Substitutions in a nanobody designed against a TfoX/Sxy family protein

The target is a TfoX/Sxy family protein from Rhodobacterales, possibly a single domain of it.

Target sequence: MFGGLAIYADGNIFALLMGSGNLMLKAKGDLAQALQDEGCTQFTYNTKSKIPTAMPYWTLPDAAMDDHELACGWARGSLRQNS

Starting nanobody, numbered sequentially along the chain: QVQLVESGGGPVEAGGSLRLSCAASGRTSSILAMAWFRQAPGKEREFLSVLILRYGIPSIADSVKGRFTMSRDPAKITVYLQMNGLKPEDTAVYYCAAWTGGKEGNSLGPNVYGDWGQGTQVTVSS

Predicted starting complex, target first:
Amino acid sequence: MFGGLAIYADGNIFALLMGSGNLMLKAKGDLAQALQDEGCTQFTYNTKSKIPTAMPYWTLPDAAMDDHELACGWARGSLRQNS
Amino acid sequence: QVQLVESGGGPVEAGGSLRLSCAASGRTSSILAMAWFRQAPGKEREFLSVLILRYGIPSIADSVKGRFTMSRDPAKITVYLQMNGLKPEDTAVYYCAAWTGGKEGNSLGPNVYGDWGQGTQVTVSS
């Protein structure tokens, strides 16, 4: 379990909402690269081996907190990629 | 403590529309997501939608996709469920729920939500 609330669409997780209020979008390929280019951070998780494992979940750009249309645009990208 | 009050239910003819509202009060700054569920007589609560309040991002259940949409008031902690093309099988008590970060799980499960409204009855006649 990654913690927080797993947000489902079409039978698949597309986002993780953490108890802190931080949202992570599931993203790979071009979408992940676009998020990285915006300065977003990829989520990592420590395993039993204590080696960080990169998970396909990314923070949103800071501007998305003040712009719901921008936030929904990133979310729609994730939904299209993970459907 | 968070209090949720649903409104906007009532009788409606098949094919009609209703808009439900859920107003939050109390410690509303602790609310991270709000959801709609429904419960028909003799059935378990069914997930309909969830909205991530900080970003305004909604997710809607496949069973009602295209007919129901969820949104929020930009100025206050109030969420809406717009229901179009209503059918007799949509007859149920509709509940609003809030997630404040206390329980981990998936958005479809009612048990992760710690705060619930009293419900509003929607009755769809043929």
């Amino acid at each position: 379990m990654f913690g927080g609330l797993a947000i489902y669409a079409d039978g698949n997780i597309f986002a993780l909402l953490m108890g802190s209020g931080n949202l992570m979008l599931k993203a790979k390929g071009d979408l992940a690269q676009a998020l990285q280019d915006e300065g977003c951070t990829q989520f990592t998780y420590n395993t039993k081996s204590k080696i960080p494992t990169a998970m396909p979940y990314w923070t949103l750009p800071d501007a998305a907190m003040d712009d719901h249309e921008l936030a929904c645009g990133w979310a729609r990208g994730s939904l299209r990629q993970n459907s | 403590q968070v209090q949720l009050v649903e409104s906007g239910g009532g009788p409606v003819e098949a094919g009609g529309s209703l808009r439900l509202s859920c107003a939050a009060s109390g410690r509303t700054s602790s609310i991270l997501a709000m959801a709609w569920f429904r419960q028909a007589p003799g059935k378990e609560r069914e997930f309909l939608s969830v909205l991530i309040l900080r970003y305004g991002i909604p997710s809607i259940a496949d069973s009602v996709k295209g007919r129901f949409t969820m949104s929020r008031d930009p100025a206050k902690i109030t969420v809406y469920l717009q229901m179009n093309g209503l059918k007799p099988e949509d007859t149920a008590v509709y509940y609003c729920a809030a997630w404040t970060g206390g329980k981990e799980g998936n958005s479809l499960g009612p048990n992760v939500y710690g705060d619930w409204g009293q419900g509003t009855q929607v009755t769809v006649s043929s």

All structures and binding outcomes described here are computer predictions rather than measurements.

The first candidate carries L32H/G56L. In the starting nanobody, L32 in CDR1 packs against target G19 and G21, while G56 in CDR2 only grazes target H68 and C72. Computed binding goes up, and this candidate becomes the running best. H32 lies against target L17, S20 and G21 and hydrogen-bonds to the G19 backbone, and L56 packs on target H68. Binder R54 loses its hold on target G21, and binder S59 leaves target F14. A polar ring may suit the exposed loop backbone, and leucine adds surface where glycine has little, but either could account for the gain.

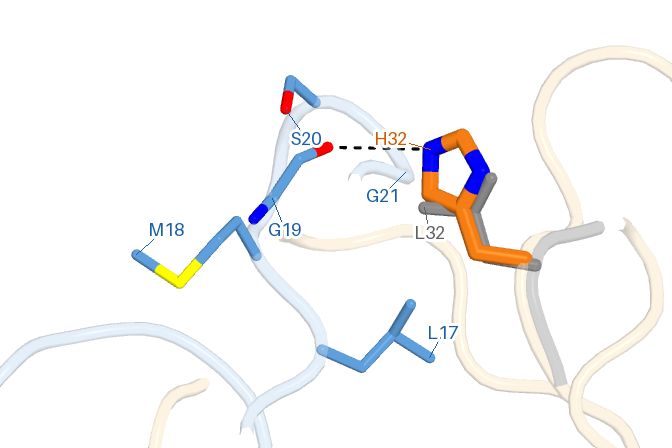
L32H beside target L17 through G21, with the old side chain in gray, the new one in orange and target residues in blue. Throughout, dashed lines are the polar contacts of just the one model drawn; the discussion ignores those that don't recur across predictions.

The second candidate, G105I/S107L, alters CDR3. G105 forms backbone hydrogen bonds with target G4 and A6, and S107 packs on target L5 and I7 while bonding to the backbone of A6 and Y8. Computed binding goes down sharply. No reliable pose emerges, so the new contacts are unknown. Bulky side chains probably disrupt the close backbone pairing, and leucine also lacks serine's hydroxyl.

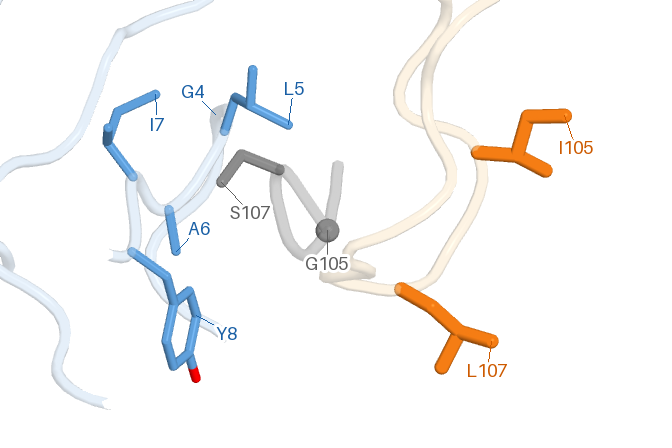
G105I/S107L laid onto the earlier design's pose, with target G4 through Y8.

S59D replaces a CDR2 serine that hydrogen-bonds to the backbone of target Y8. Computed binding goes down. D59 packs on target F14 but makes no such bond, and binder I57 loses its own contact with F14. A likely explanation is that a carboxylate cannot donate a hydrogen bond as a hydroxyl can, and is costly to place against an aromatic ring.

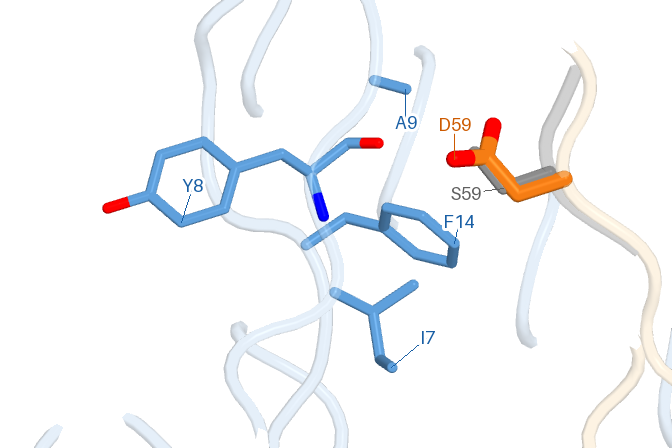
S59D with target I7, Y8, A9 and F14.

The next candidate is E104I, at a CDR3 position resting on target G3 and G4. Computed binding stays about level, and the running best keeps E104. I104 touches only G3, while binder R54 regains its packing and backbone hydrogen bond at target G21. The glutamate's charge seems to contribute little beside these glycines.

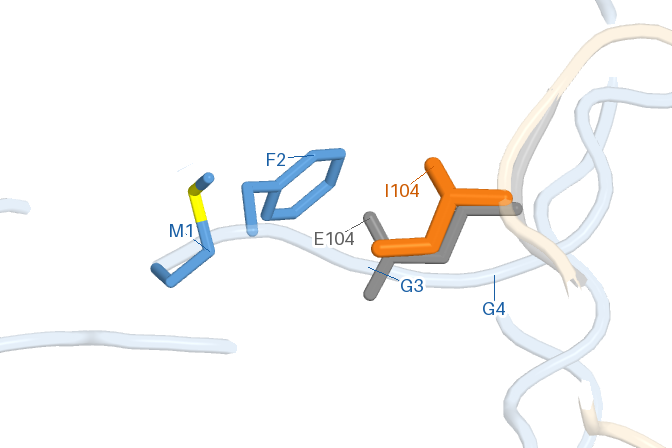
E104I with target M1 through G4.

R54L/N106S changes both CDR2 and CDR3. R54 hydrogen-bonds to target N22 and packs on M65, and N106 lies against target Y8. There is no clear change in computed binding, and neither substitution is kept. L54 retains the M65 contact and, though the N22 bond is gone, its backbone bonds to target H68. S106 still meets Y8. The preserved packing may matter more than the arginine's charge.

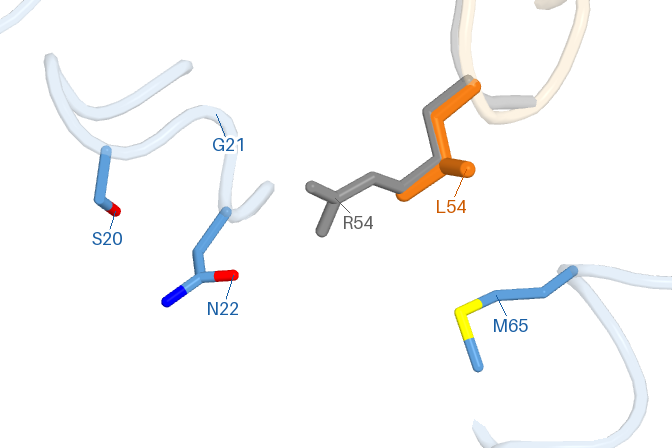
R54L with target S20, G21, N22 and M65.

In L56G/W99Y, position 56 returns to glycine and a CDR3 tryptophan becomes tyrosine. L56 packs on target H68, and W99 spans target G4, L5, L17, M18 and G19. Computed binding goes down for this pair. Y99 reaches only L5 and L17, while binder G56 and Y55 make backbone hydrogen bonds to H68. Those bonds apparently fail to offset the lost packing, although the cost cannot be divided between the two substitutions.

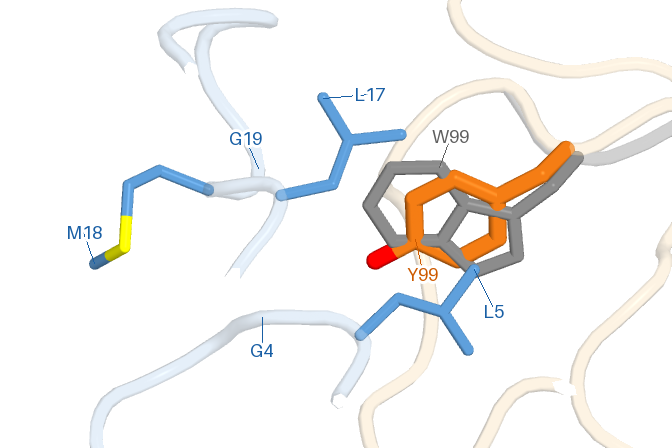
W99Y with target G4, L5, L17, M18 and G19.

The candidate I52A/Y55K changes two CDR2 residues. I52 sits against target I7, L17 and L23, and Y55 against target L23, L60, A64, M65 and A71. Computed binding goes down by a wide margin, and the nanobody cannot be placed with confidence. Both sites are hydrophobic, so shortening one side chain and putting a charge on the other plausibly removes much of the favorable burial. Their separate effects are unknown.

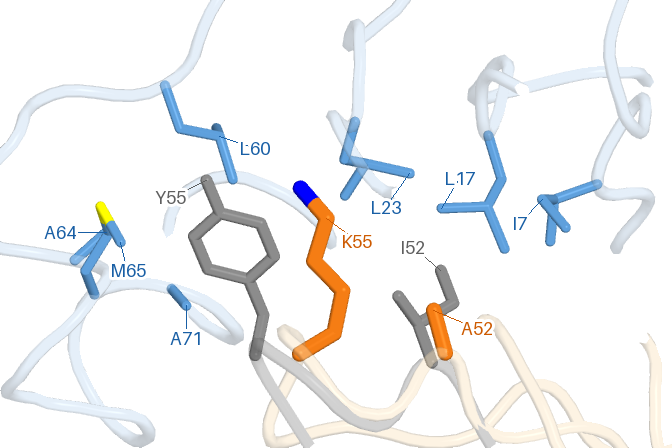
I52A/Y55K laid onto the earlier design's pose, with target I7, L17, L23, L60, A64, M65 and A71.

N106S/L108I alters two CDR3 residues that both pack on target Y8. Computed binding is essentially unchanged, so the running best stands. S106 keeps its contact, whereas I108 only brushes the tyrosine. This suggests some latitude in how the loop covers Y8, and agrees with the earlier candidate carrying N106S.

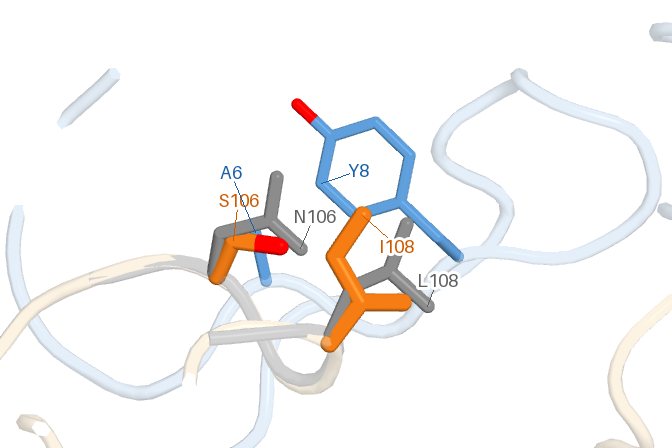
N106S/L108I with target A6 and Y8.

Next comes N106L/S107P. N106 rests on target Y8, and S107 contacts target L5 and I7 and bonds to the backbone of A6 and Y8. The result is that computed binding goes down steeply. L106 still packs on Y8, but P107 loses the hydrogen bonds and hardly reaches L5 and A6. Binder L108 also leaves Y8, and W99 leaves target G19. Proline has neither a backbone NH nor a hydroxyl, which makes it the likelier cause, though it is not tested alone.

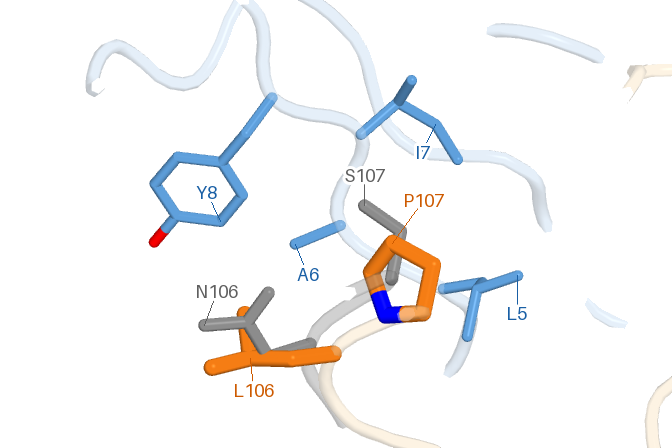
N106L/S107P with target L5 through Y8.

E104Q/G105M replaces the glutamate lying on target G3 and G4 and the glycine paired with the backbone of target G4 and A6. Here computed binding goes far down. Q104 merely skims G4, and M105 keeps only the bond to A6. Binder S107 loses its packing on target I7 and its bond to Y8. Since position 104 tolerates isoleucine, suspicion falls on the methionine, which may push the loop out of place.

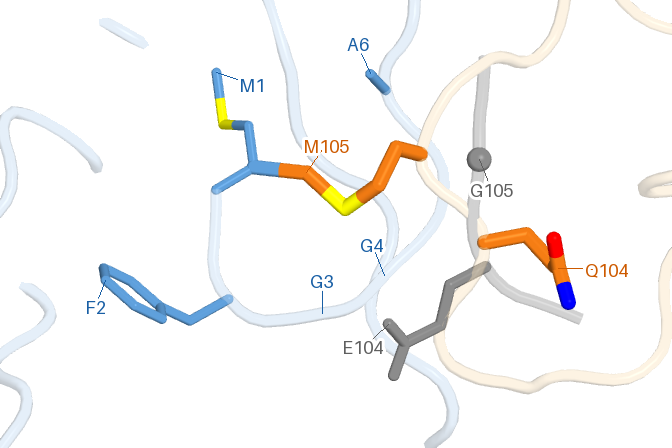
E104Q/G105M with target M1 through G4 and A6.

The candidate G101P/G105Y replaces two CDR3 glycines. G101 has only marginal contact with target G19, while G105 makes the backbone bonds to target G4 and A6. Computed binding goes down heavily. P101 packs on G19, and Y105 both packs on and bonds to A6, but the G4 bond disappears. So do the bond from binder S107 to target Y8 and the contact of binder Y55 with target A64. The added packing seems a poor exchange for backbone pairing, and the rigid proline may also contribute.

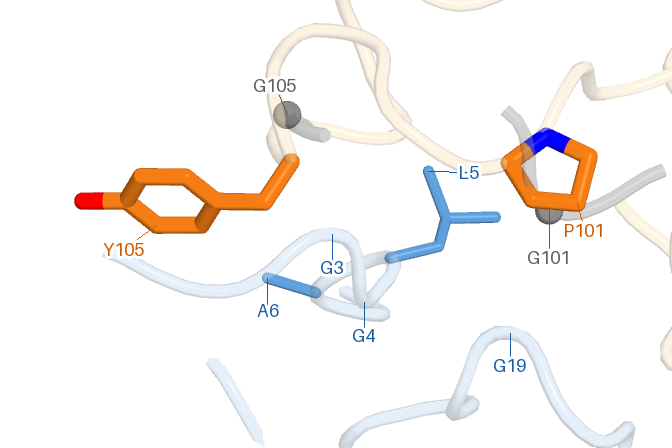
G101P/G105Y with target G3 through A6 and G19.

V112D puts an acidic side chain in place of a CDR3 valine that packs on target L5. Computed binding goes up, and V112D joins L32H/G56L in the running best. D112 has little contact with L5, and binder S107 no longer packs on that leucine either. The contacts do not explain the improvement.

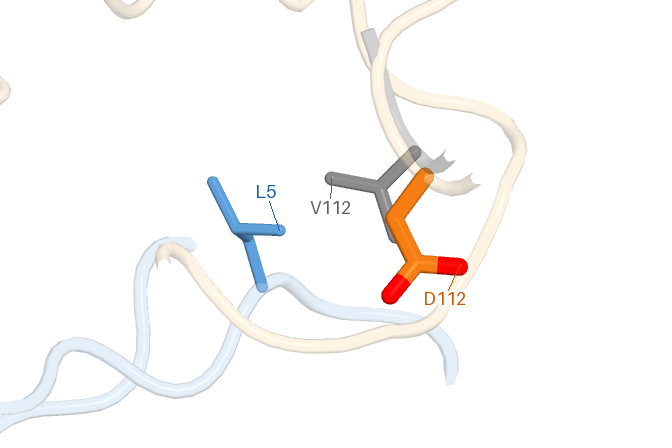
V112D with target L5.

G105V changes only the glycine that bonds to the backbone of target G4 and A6. Relative to the new running best, computed binding goes down sharply. V105 loses these bonds and just grazes target G3, G4 and L5. Binder N106 and S107 lose their packing and hydrogen bond, respectively, at target Y8, although binder I52 gains contact with target L17. A change at position 105 is thus sufficient for a large predicted loss, probably because the loop needs glycine's small size or backbone freedom.

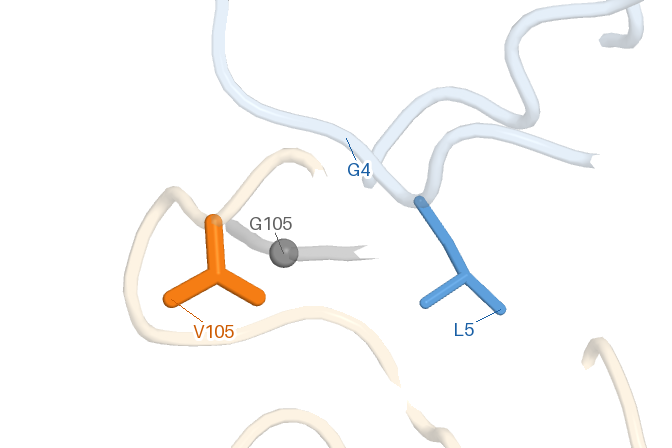
G105V with target G4 and L5.

H32M/W99V replaces two ring-bearing residues. H32 packs on target L17, S20 and G21 and bonds to the G19 backbone, while W99 covers target G4, L5 and L17 through G19. Computed binding goes a long way down. M32 packs on L17, G19 and G21 without the hydrogen bond, and V99 scarcely touches L5. Binder I52 again picks up L17. Losing the broad tryptophan surface is a likely cause, consistent with the earlier candidate carrying W99Y, but neither candidate isolates that position.

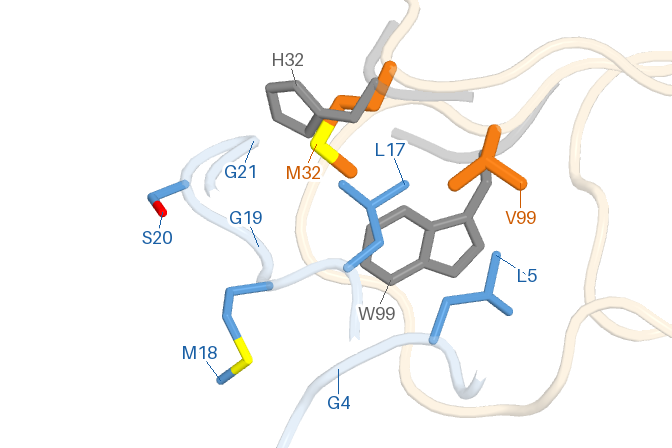
H32M/W99V with target G4, L5 and L17 through G21.

A33L enlarges a CDR1 alanine that lies at the edge of contact with target L17. With this substitution, computed binding goes down. L33 packs on target L5 and L17, so the contacts alone do not account for the decline. The leucine may crowd a patch that binder W99 already covers.

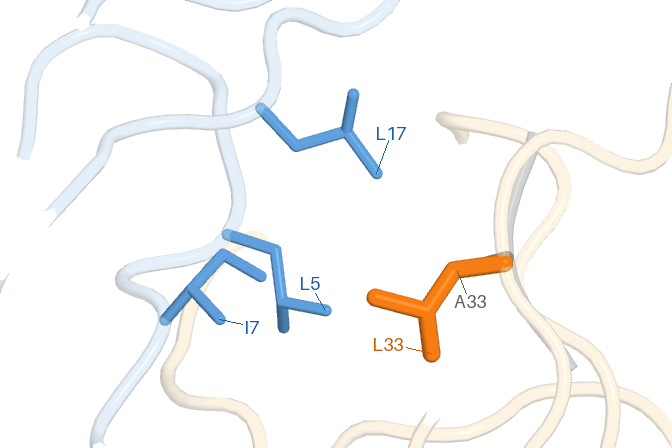
A33L with target L5, I7 and L17.

I52V/N106G trims two side chains. I52 in CDR2 packs on target I7 and L23, and N106 in CDR3 on target A6 and Y8. Computed binding goes down markedly. V52 keeps the same partners, whereas G106 makes only faint contact with target L5, A6 and Y8. Serine is tolerated at 106, so glycine may remove too much packing or leave the loop too flexible. A looser fit of the valine could also play a part.

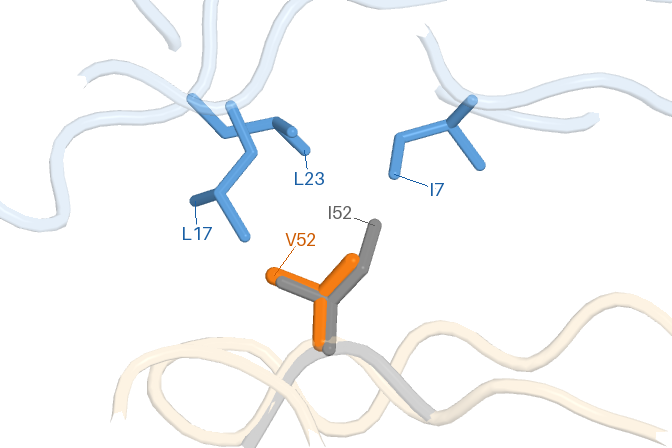
I52V with target I7, L17 and L23.

R54K exchanges one basic CDR2 residue for another. R54 bonds to target N22 and the S20 backbone and packs on target G21 and M65. Computed binding holds roughly steady, and arginine stays in the running best. K54 retains the N22 bond and the M65 packing but loses S20 and G21. As with R54L, the contacts to that target loop appear dispensable.

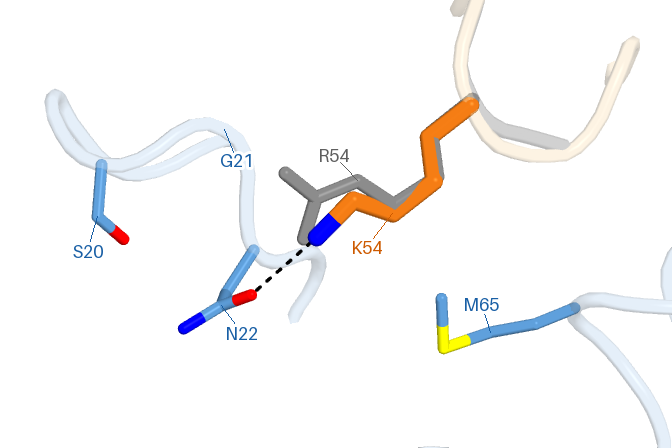
R54K with target S20, G21, N22 and M65.

G105S places a small polar side chain on the glycine paired with target G4 and A6. Computed binding goes down steeply. S105 loses the backbone pairing and only brushes G4, binder S107 loses its bond to target Y8, and binder I52 gains contact with target L17. That even serine is so costly suggests a site with no room for a side chain, or a backbone conformation that only glycine adopts readily.

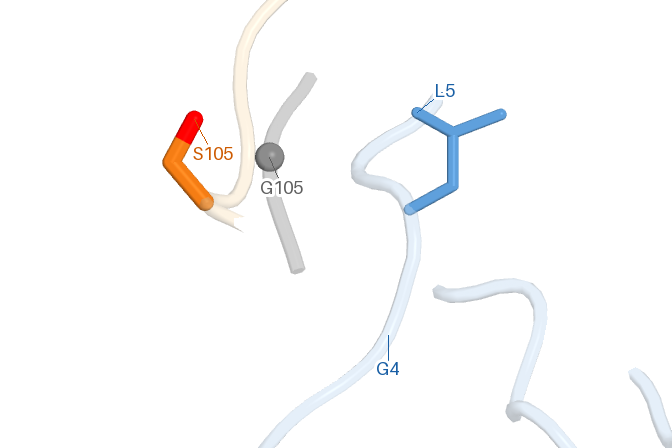
G105S with target G4 and L5.

The best design overall carries L32H/G56L/V112D. Its computed binding is above that of the starting nanobody, and its interface is predicted with confidence.

Final sequence: QVQLVESGGGPVEAGGSLRLSCAASGRTSSIHAMAWFRQAPGKEREFLSVLILRYLIPSIADSVKGRFTMSRDPAKITVYLQMNGLKPEDTAVYYCAAWTGGKEGNSLGPNDYGDWGQGTQVTVSS

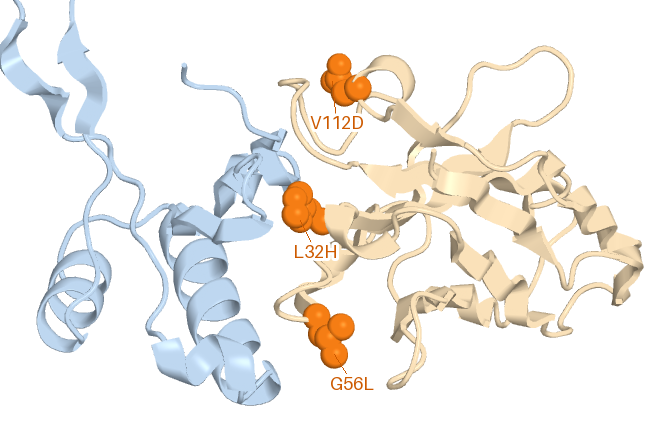
The whole final complex, with the target in pale blue, the binder in pale orange and the side chains that differ from the start as orange spheres.

Against this target, the predictions favor a CDR3 that hydrogen-bonds along the backbone from target G4 to Y8. Glycine at binder position 105 is the clearest requirement, since every candidate replacing it shows a large predicted loss. Serine at 107 appears to support the same pairing, and serine at 59 bonds to the Y8 backbone from CDR2.

The predictions also favor keeping the target's hydrophobic surfaces covered, although this evidence comes from paired substitutions. Binder W99 spreads over target L5, L17 and M18, I52 meets target I7 and L23, and the Y55 ring sits among target L23, L60, A64, M65 and A71. Binder I57, never varied, covers target F14, A71, C72 and A75. Histidine at 32 and leucine at 56 are favored as a pair, and aspartate is favored over valine at 112 for reasons that remain unclear.

There is more freedom at binder positions 54, 104 and 108, and 106 accepts serine, but none of these changes raises computed binding. The predictions argue against any side chain at 105, aspartate at 59 and leucine at 33. Less directly, they disfavor proline or leucine at 107, glycine at 106, smaller residues at 52 or 99, and a charge at 55.